The target is an NB-ARC domain-containing protein.

Target sequence: MVLFDTGESVLRDEEFALWVRSRRAAALLTQEELAALAAVSVRTIRNLEAGRVGRAHTRRLVVTALADLPPQPPPAPAPNAVPAQLLPDVPAFTGRDTELRTLDDHLAAATAICLLSGPAGVGKTALAVHWGHRVRDVFPDGQLYADLRGSLPGAGPSTTDILAAFLRALGVPGNDMPQAPDERAARYRTLLAGRRVLVVLDDIASADQIRPLLPGTPRCPVLATGRGRLADLVARHGAHRIGLGPLPPGDALRLLRILVGDRVASDSHGATALAERCGRLPLPLRAAAEAALTHPTLPLSAVDVGLVAADARGAGPQG

Starting minibinder: MEEGLSPRERLRLRLREEAERIFEEYRREIKEYWKKKGYYNPEAFEEYMRQQRKKLDRGLAEL

Predicted structure:
Amino acid sequence: MVLFDTGESVLRDEEFALWVRSRRAAALLTQEELAALAAVSVRTIRNLEAGRVGRAHTRRLVVTALADLPPQPPPAPAPNAVPAQLLPDVPAFTGRDTELRTLDDHLAAATAICLLSGPAGVGKTALAVHWGHRVRDVFPDGQLYADLRGSLPGAGPSTTDILAAFLRALGVPGNDMPQAPDERAARYRTLLAGRRVLVVLDDIASADQIRPLLPGTPRCPVLATGRGRLADLVARHGAHRIGLGPLPPGDALRLLRILVGDRVASDSHGATALAERCGRLPLPLRAAAEAALTHPTLPLSAVDVGLVAADARGAGPQG
Amino acid sequence: MEEGLSPRERLRLRLREEAERIFEEYRREIKEYWKKKGYYNPEAFEEYMRQQRKKLDRGLAEL
């Protein structure tokens, strides 16, 4: 029979194993962390906790580490950083009154997740950013933004890296950054509890991609954008989908009028034809307006939209 | 019920009770620290403590 002195009691070797496990658990330490504190191998800790006797010197190191545990470090203070991560608002934002009203209604109803869906070039990102600026005062604790690049498989940041960036924006210093992904997500939700932060997740590919980024409180709503319908996000997370189509004809012409000027009014048939050739999509319309300004004497019906189509095919962060 | 326990089972019970006492003191200390710094938010505090409780329970389940 081998007896072990813990400074509090004298234990048999079986009882010592239980004592080590219990004290480590109470200290909220992993076996790896205890091994580091005691200056022994992790295998040594595992062996002691399994009831193996080990060397007397090794047992004393472990007893000393557990008996004189350092005071728990003070928790990191709740961060007081107020992130302002929204992209700049697009100049001359036009239309989308119905969609803006729908977003406002969901904000008032505390809807946790809204999804803007639609094809490339339809202005999902511009709408999300514009609305985010519009409601800035509702979110005194700031805005978080991430581009997930879901339309470009393999090109986007990992969800774990996005969590690290969000934690930094919320004031978590690098030397206090959790390394495990589930610890980052838990810390993120903890920091957002009781706050009013708008979270914008741009160009998402799937519900699974963003699950760790969901705040867990309706006080921090998520506004997501994506090209797909994302049925899993709707079905499993209660997201409300807002589908974006082309601008109404009146709004498409109003955008052209703002960008091109009185020429739209004096050549209204040509402006209508140009808007329809652009598919009434904001990005193609802005490109067509630039082409029209380059050729001021050309009828608007004759403006070449071939460059517009090529840009739309390659459209990146605007889509 | 405790009178029917082996010495090993009585030690496990004592060690679990001690771990719970240490955790409750930690909870009190964190709450007072957050209040002293002006960061106390009940929802954030309870979520933080819920995560710490999971760590403790995982470690104690190995007893």

All structures and binding outcomes here come from prediction, not from measurement.

## Candidate 1: positions 26 and 56

Problem: The starting design is the first baseline. What does Y26F+L56I, one swap in each binder helix, do to it?

Solution: The pair is strongly disfavored by the calculation. In the baseline, binder Tyr26 rests on target Leu28, and binder Leu56 on target Ala25. The candidate has no reliable pose, so contacts cannot show whether the missing hydroxyl or the β-branched isoleucine is responsible.

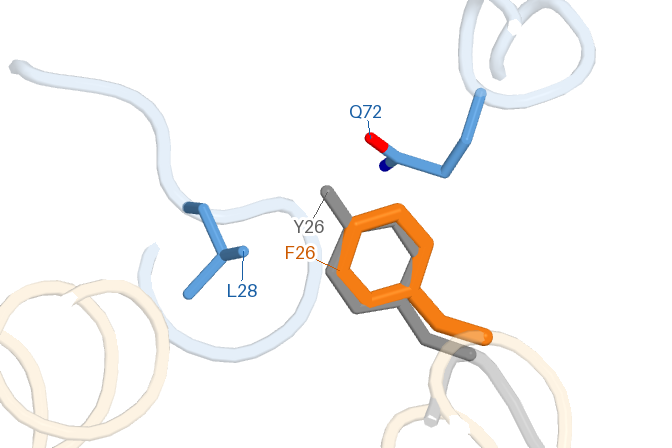
Y26F beside target Leu28 and Gln72, with the old side chain gray, the new one orange and the target's residues blue. In every panel, a dashed line is a polar contact in that particular model; the description keeps to bonds found in a majority of the models.

## Candidate 2: position 39

Problem: How does Y39N, in the binder's loop, compare with the baseline?

Solution: It ranks higher and becomes the baseline. Tyr39 lies against target Pro77, whereas Asn39 meets Ala78 and Pro79 and hydrogen-bonds to the Pro79 backbone. A small amide may suit this proline-rich loop, whose carbonyls can accept hydrogen bonds. Binder Phe23, Tyr26 and Trp34 also gain contacts with target Leu28, Pro73 and Pro79, respectively.

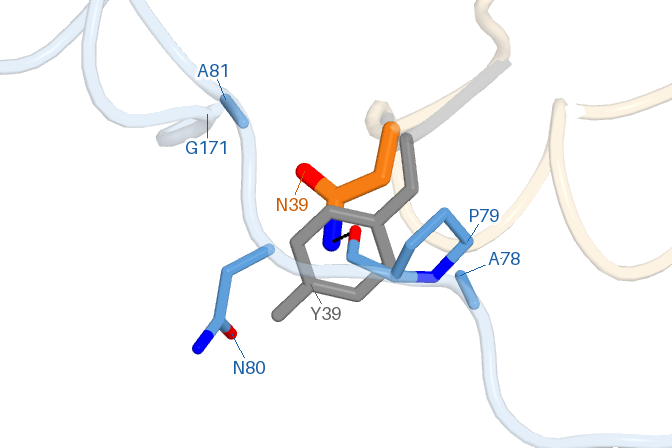
Y39N with target Ala78, Pro79 and Asn80.

## Candidate 3: positions 11 and 62

Problem: What follows from L11M+E62N, in the binder's first and second helices?

Solution: Predicted affinity is essentially unchanged, and the baseline stays. Binder Met11 keeps leucine's contact with target Glu15 and adds the target's own Leu11. Binder Asn62 retains a backbone hydrogen bond to target Arg21, but gives up packing there and a salt bridge with Arg24, while escaping the like charge of Glu49. These gains and losses may cancel.

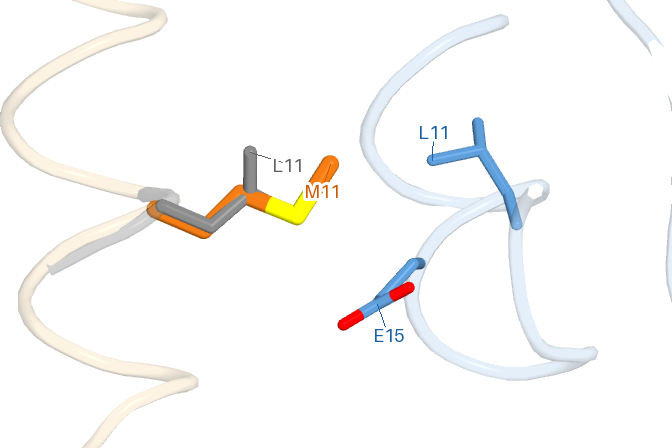
L11M with target Leu11 and Glu15.

## Candidate 4: positions 33 and 34

Problem: Y33L+W34L puts leucines late in the first helix. How does the calculation respond?

Solution: Predicted affinity decreases sharply. Binder Tyr33 covers target Pro75, Ala76 and Pro77, while binder Trp34 hydrogen-bonds to the Ala76 backbone and touches Ala78 and Pro79. With leucines, the binder cannot be placed with confidence. Aromatic faces stack well on prolines, a likely reason, although the two swaps cannot be judged separately.

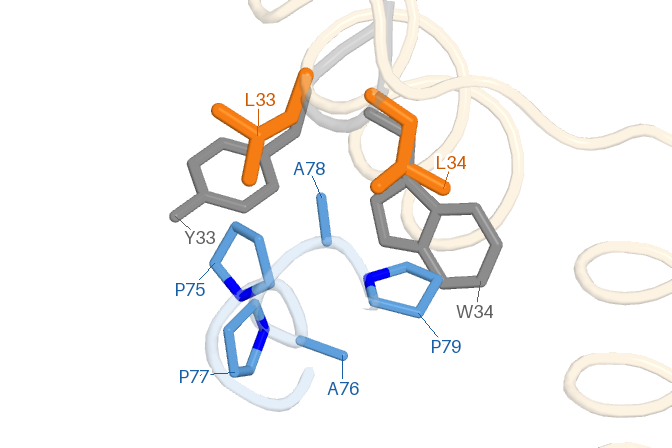
Y33L+W34L along target Pro75 through Pro79.

## Candidate 5: position 23

Problem: What is the effect of F23I, midway along the first helix?

Solution: It is computed to be highly unfavorable. Binder Phe23 leans on target Leu28, and no dependable complex emerges with isoleucine. Hydrophobicity alone seems insufficient here; the ring's reach or flat shape probably matters.

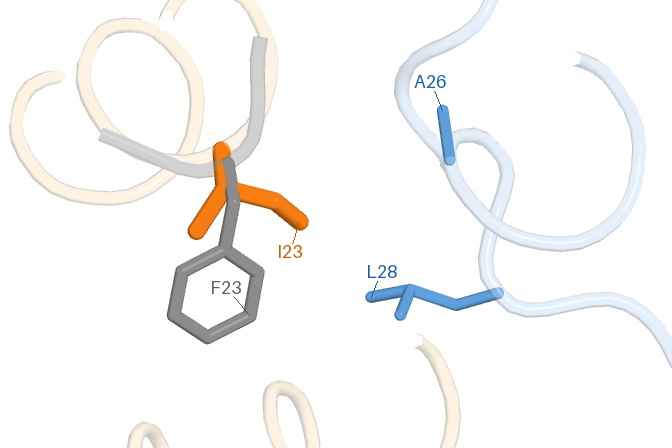
F23I near target Ala26 and Leu28.

## Candidate 6: position 30

Problem: I30V shortens a first-helix side chain by one carbon. Where does it rank?

Solution: It ranks higher and is carried forward. Ile30 touches target Pro75, but Val30 sits on Pro73 in a shifted pose. Binder Tyr26 moves from target Pro73 to Pro71, and binder Tyr33 leaves Pro75 for Pro73. Binder Trp34 loses Ala78 and gains a hydrogen bond to the Pro74 backbone. The smaller residue apparently lets the helix settle differently along the target's prolines.

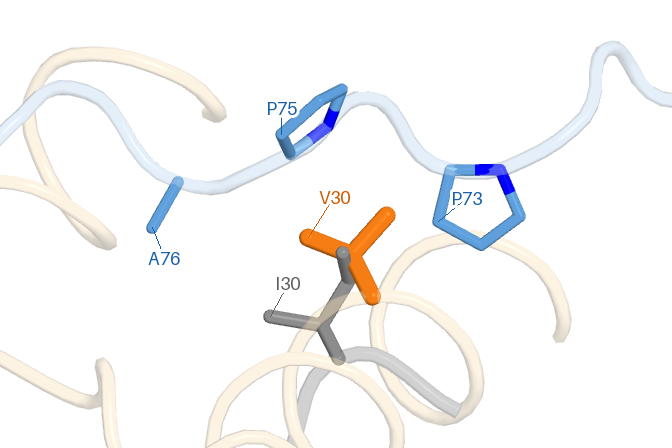
I30V with target Pro73, Pro75 and Ala76.

## Candidate 7: position 11

Problem: How does the baseline respond to L11G in its first helix?

Solution: The swap is predicted to destabilize the complex greatly. Binder Leu11 nestles against target Glu15 and Leu18, and the glycine version finds no convincing placement. Glycine removes the side chain and tends to loosen helices, and either effect could contribute.

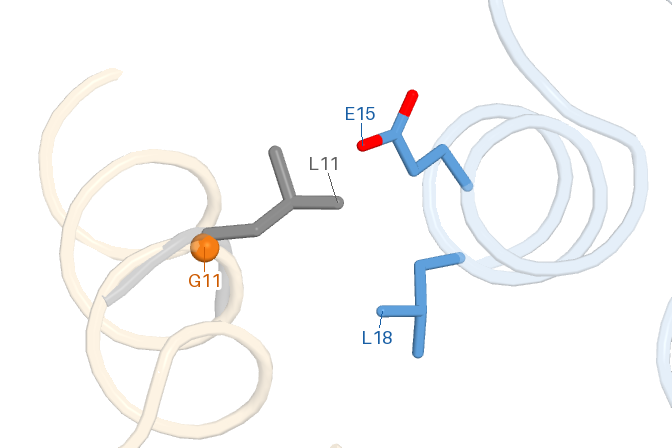
L11G opposite target Glu15 and Leu18.

## Candidate 8: positions 29 and 39

Problem: E29K+N39Y reverses a first-helix charge and returns tyrosine to the loop. What results?

Solution: The pair is disfavored by the calculation. Binder residue 29 only grazes the target either way. Tyr39 touches target Ala76, as Asn39 now does, and adds Pro79. Elsewhere, binder Ile22 gains target Pro70, while binder Arg8 and Lys55 lose target Leu18 and Leu28, respectively. The outcome agrees with the earlier preference for Asn39, though neither swap is isolated here.

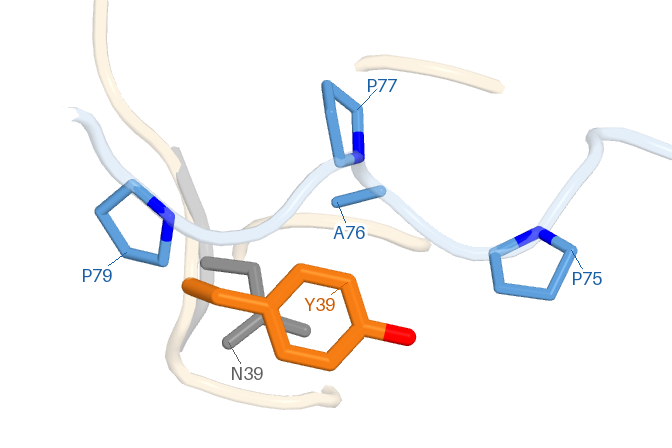
N39Y with target Ala76, Pro77 and Pro79.

## Candidate 9: positions 33 and 34

Problem: What happens with Y33E+W34G, near the end of the first helix?

Solution: This candidate ranks far lower. In the baseline, binder Tyr33 lies on target Pro73, and binder Trp34 spans Ala76 and Pro77 while bonding to the Pro74 backbone. The candidate yields no trustworthy pose. As with the leucines, losing the rings is a plausible cause, and glycine may also weaken the helix.

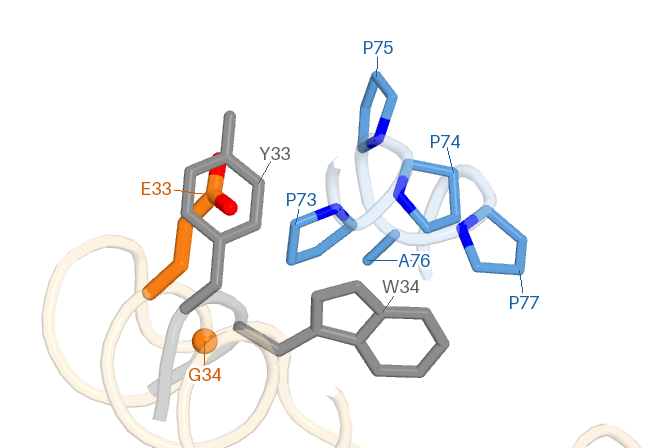
Y33E+W34G along target Pro73 through Pro77.

## Candidate 10: positions 23 and 30

Problem: How does F23M+V30A fare, with both swaps in the first helix?

Solution: Predicted affinity decreases steeply. Binder Phe23 and Val30 fit against target Leu28 and Pro73, respectively, but Met23 and Ala30 scarcely reach them. Binder Lys55 also loses Leu28. Thinner packing at either site could be responsible, and F23I has already shown that position 23 is sensitive.

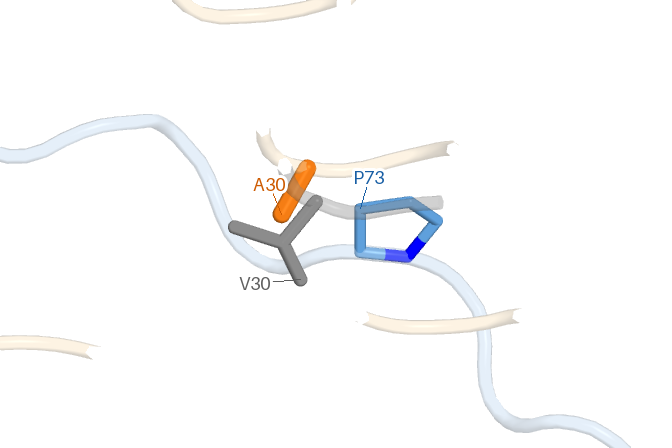
V30A beside target Pro73.

## Candidate 11: position 8

Problem: R8V exchanges a charged residue for a nonpolar one early in the first helix. What is the outcome?

Solution: It ranks about level with the baseline, which is kept. Arg8 lies along target Leu18, whereas Val8 only brushes Glu14 and Leu18. Arginine's charge therefore seems dispensable, while valine may be too short to offer anything in return.

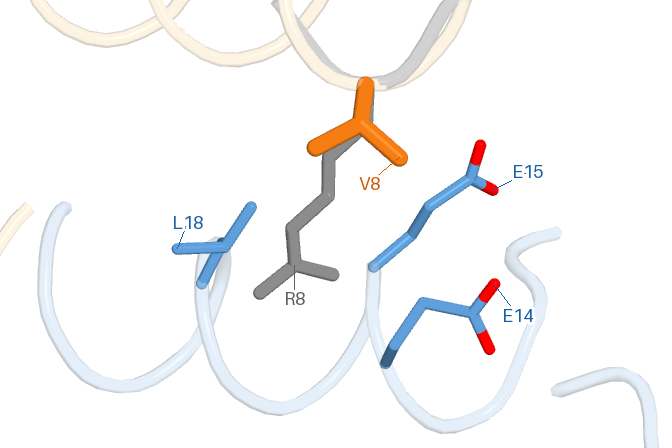
R8V with target Glu14, Glu15 and Leu18.

## Candidate 12: positions 8 and 29

Problem: What does R8L+E29K do in the first helix?

Solution: It is predicted to stabilize the complex, and both swaps enter the baseline. Leu8 keeps arginine's contact with target Leu18 and adds Glu14. Lys29, like the glutamate before it, merely skims target Pro70 and Pro73, and binder Asn39 loses target Ala76. Leucine's nonpolar reach, longer than valine's, is a reasonable explanation, but the charge reversal may contribute too.

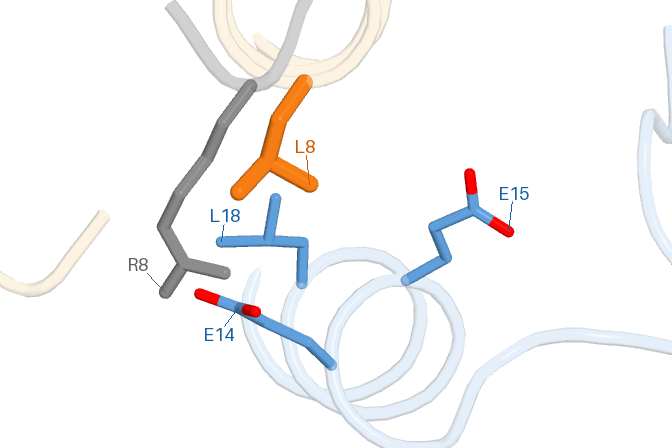
R8L with target Glu14, Glu15 and Leu18.

## Candidate 13: position 19

Problem: A19N adds an amide to the first helix. How is it judged?

Solution: It is computed to be unfavorable. Ala19 hardly touches target Ser22 and Ala26. Asn19 hydrogen-bonds to Ser22, but the pose shifts and binder Leu15 loses its backbone bond to that serine. Binder Arg12 and Phe23 part from target Leu18 and Leu28, although binder Leu11 and Trp34 gain Leu18 and Pro79. The new bond apparently does not repay the rearrangement.

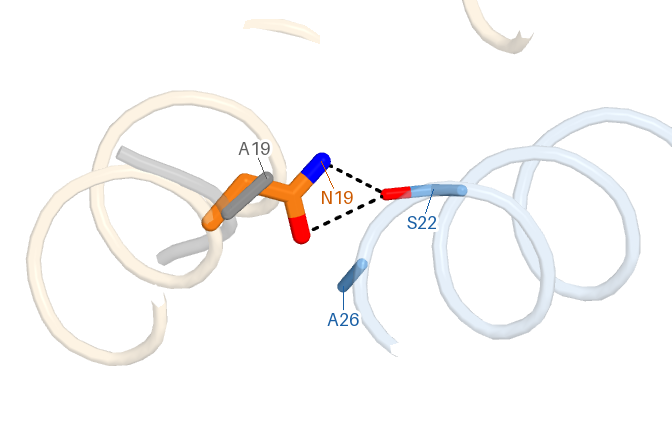
A19N near target Ser22 and Ala26.

## Candidate 14: positions 11 and 26

Problem: Where does the first-helix pair L11W+Y26M stand against the baseline?

Solution: It ranks lower. Binder Leu11 contacts target Glu15; Trp11 also reaches target Leu11, Leu18 and Trp19 and hydrogen-bonds to the Glu15 backbone. However, binder Met26 keeps only target Leu28, dropping tyrosine's contacts with Pro70 and Pro71, and binder Phe23 loses Leu28. Those losses may outweigh the gains, but tryptophan's own effect is unresolved.

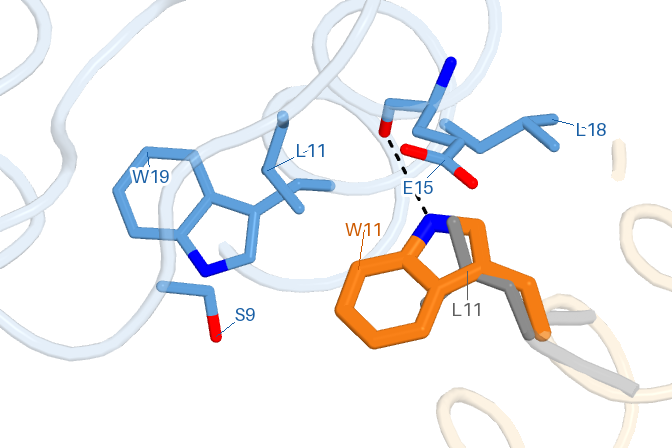
L11W among target Leu11, Glu15, Leu18 and Trp19.

## Candidate 15: positions 31 and 37

Problem: K31E+K37A replaces two lysines in the first helix. What does the calculation make of it?

Solution: Predicted affinity increases, and both swaps are kept. Neither lysine has a lasting target contact, nor does Glu31, and Ala37 only grazes target Ala76. Binder Leu15 loses its backbone hydrogen bond to target Ser22. The contacts do not explain this gain.

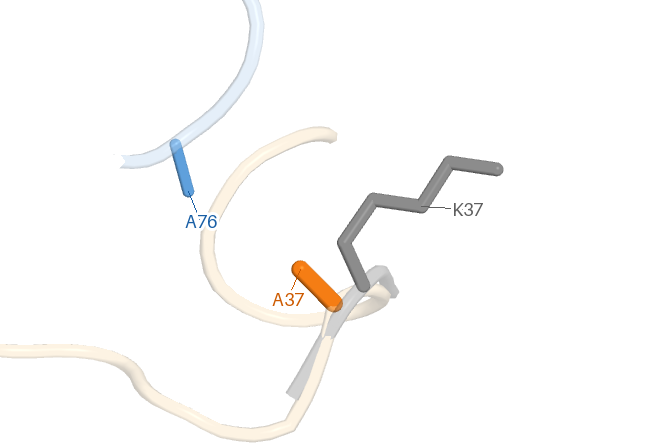
K37A near target Ala76.

## The resulting design

Candidate 15 is the best overall. It carries R8L+E29K+I30V+K31E+K37A+Y39N and ranks far higher than the start, with a confidently predicted interface.

Final sequence: MEEGLSPLERLRLRLREEAERIFEEYRRKVEEYWKKAGNYNPEAFEEYMRQQRKKLDRGLAEL

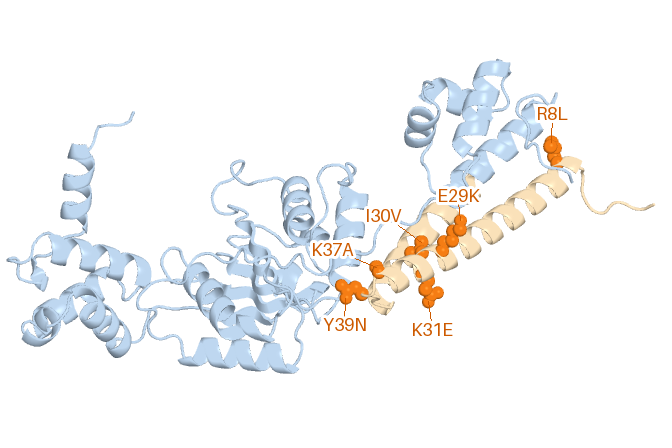
The whole final complex, with the target pale blue, the binder pale orange and side chains that differ from the start as orange spheres.

## What this target wants

Against the target helix running from Glu14 to Ala26, the predictions favor nonpolar side chains. Binder leucines 8, 11, 15 and 63 gather around target Leu18, and binder Leu56 and Leu60 cover target Ala25.

Along target Leu28 and the proline-rich loop, they favor aromatic rings: binder Phe23 on Leu28, Tyr26 bridging Leu28 to Pro70 and Pro71, and Tyr33 and Trp34 spanning Pro73 through Pro77. They also prefer valine to isoleucine at binder position 30, and asparagine to tyrosine at 39.

The predictions argue against glycine at binder position 11, asparagine at 19, isoleucine at 23, and removing the rings at 33 and 34 together. Replacing Tyr26 or shrinking Val30 also looks risky, though that evidence comes only from paired swaps.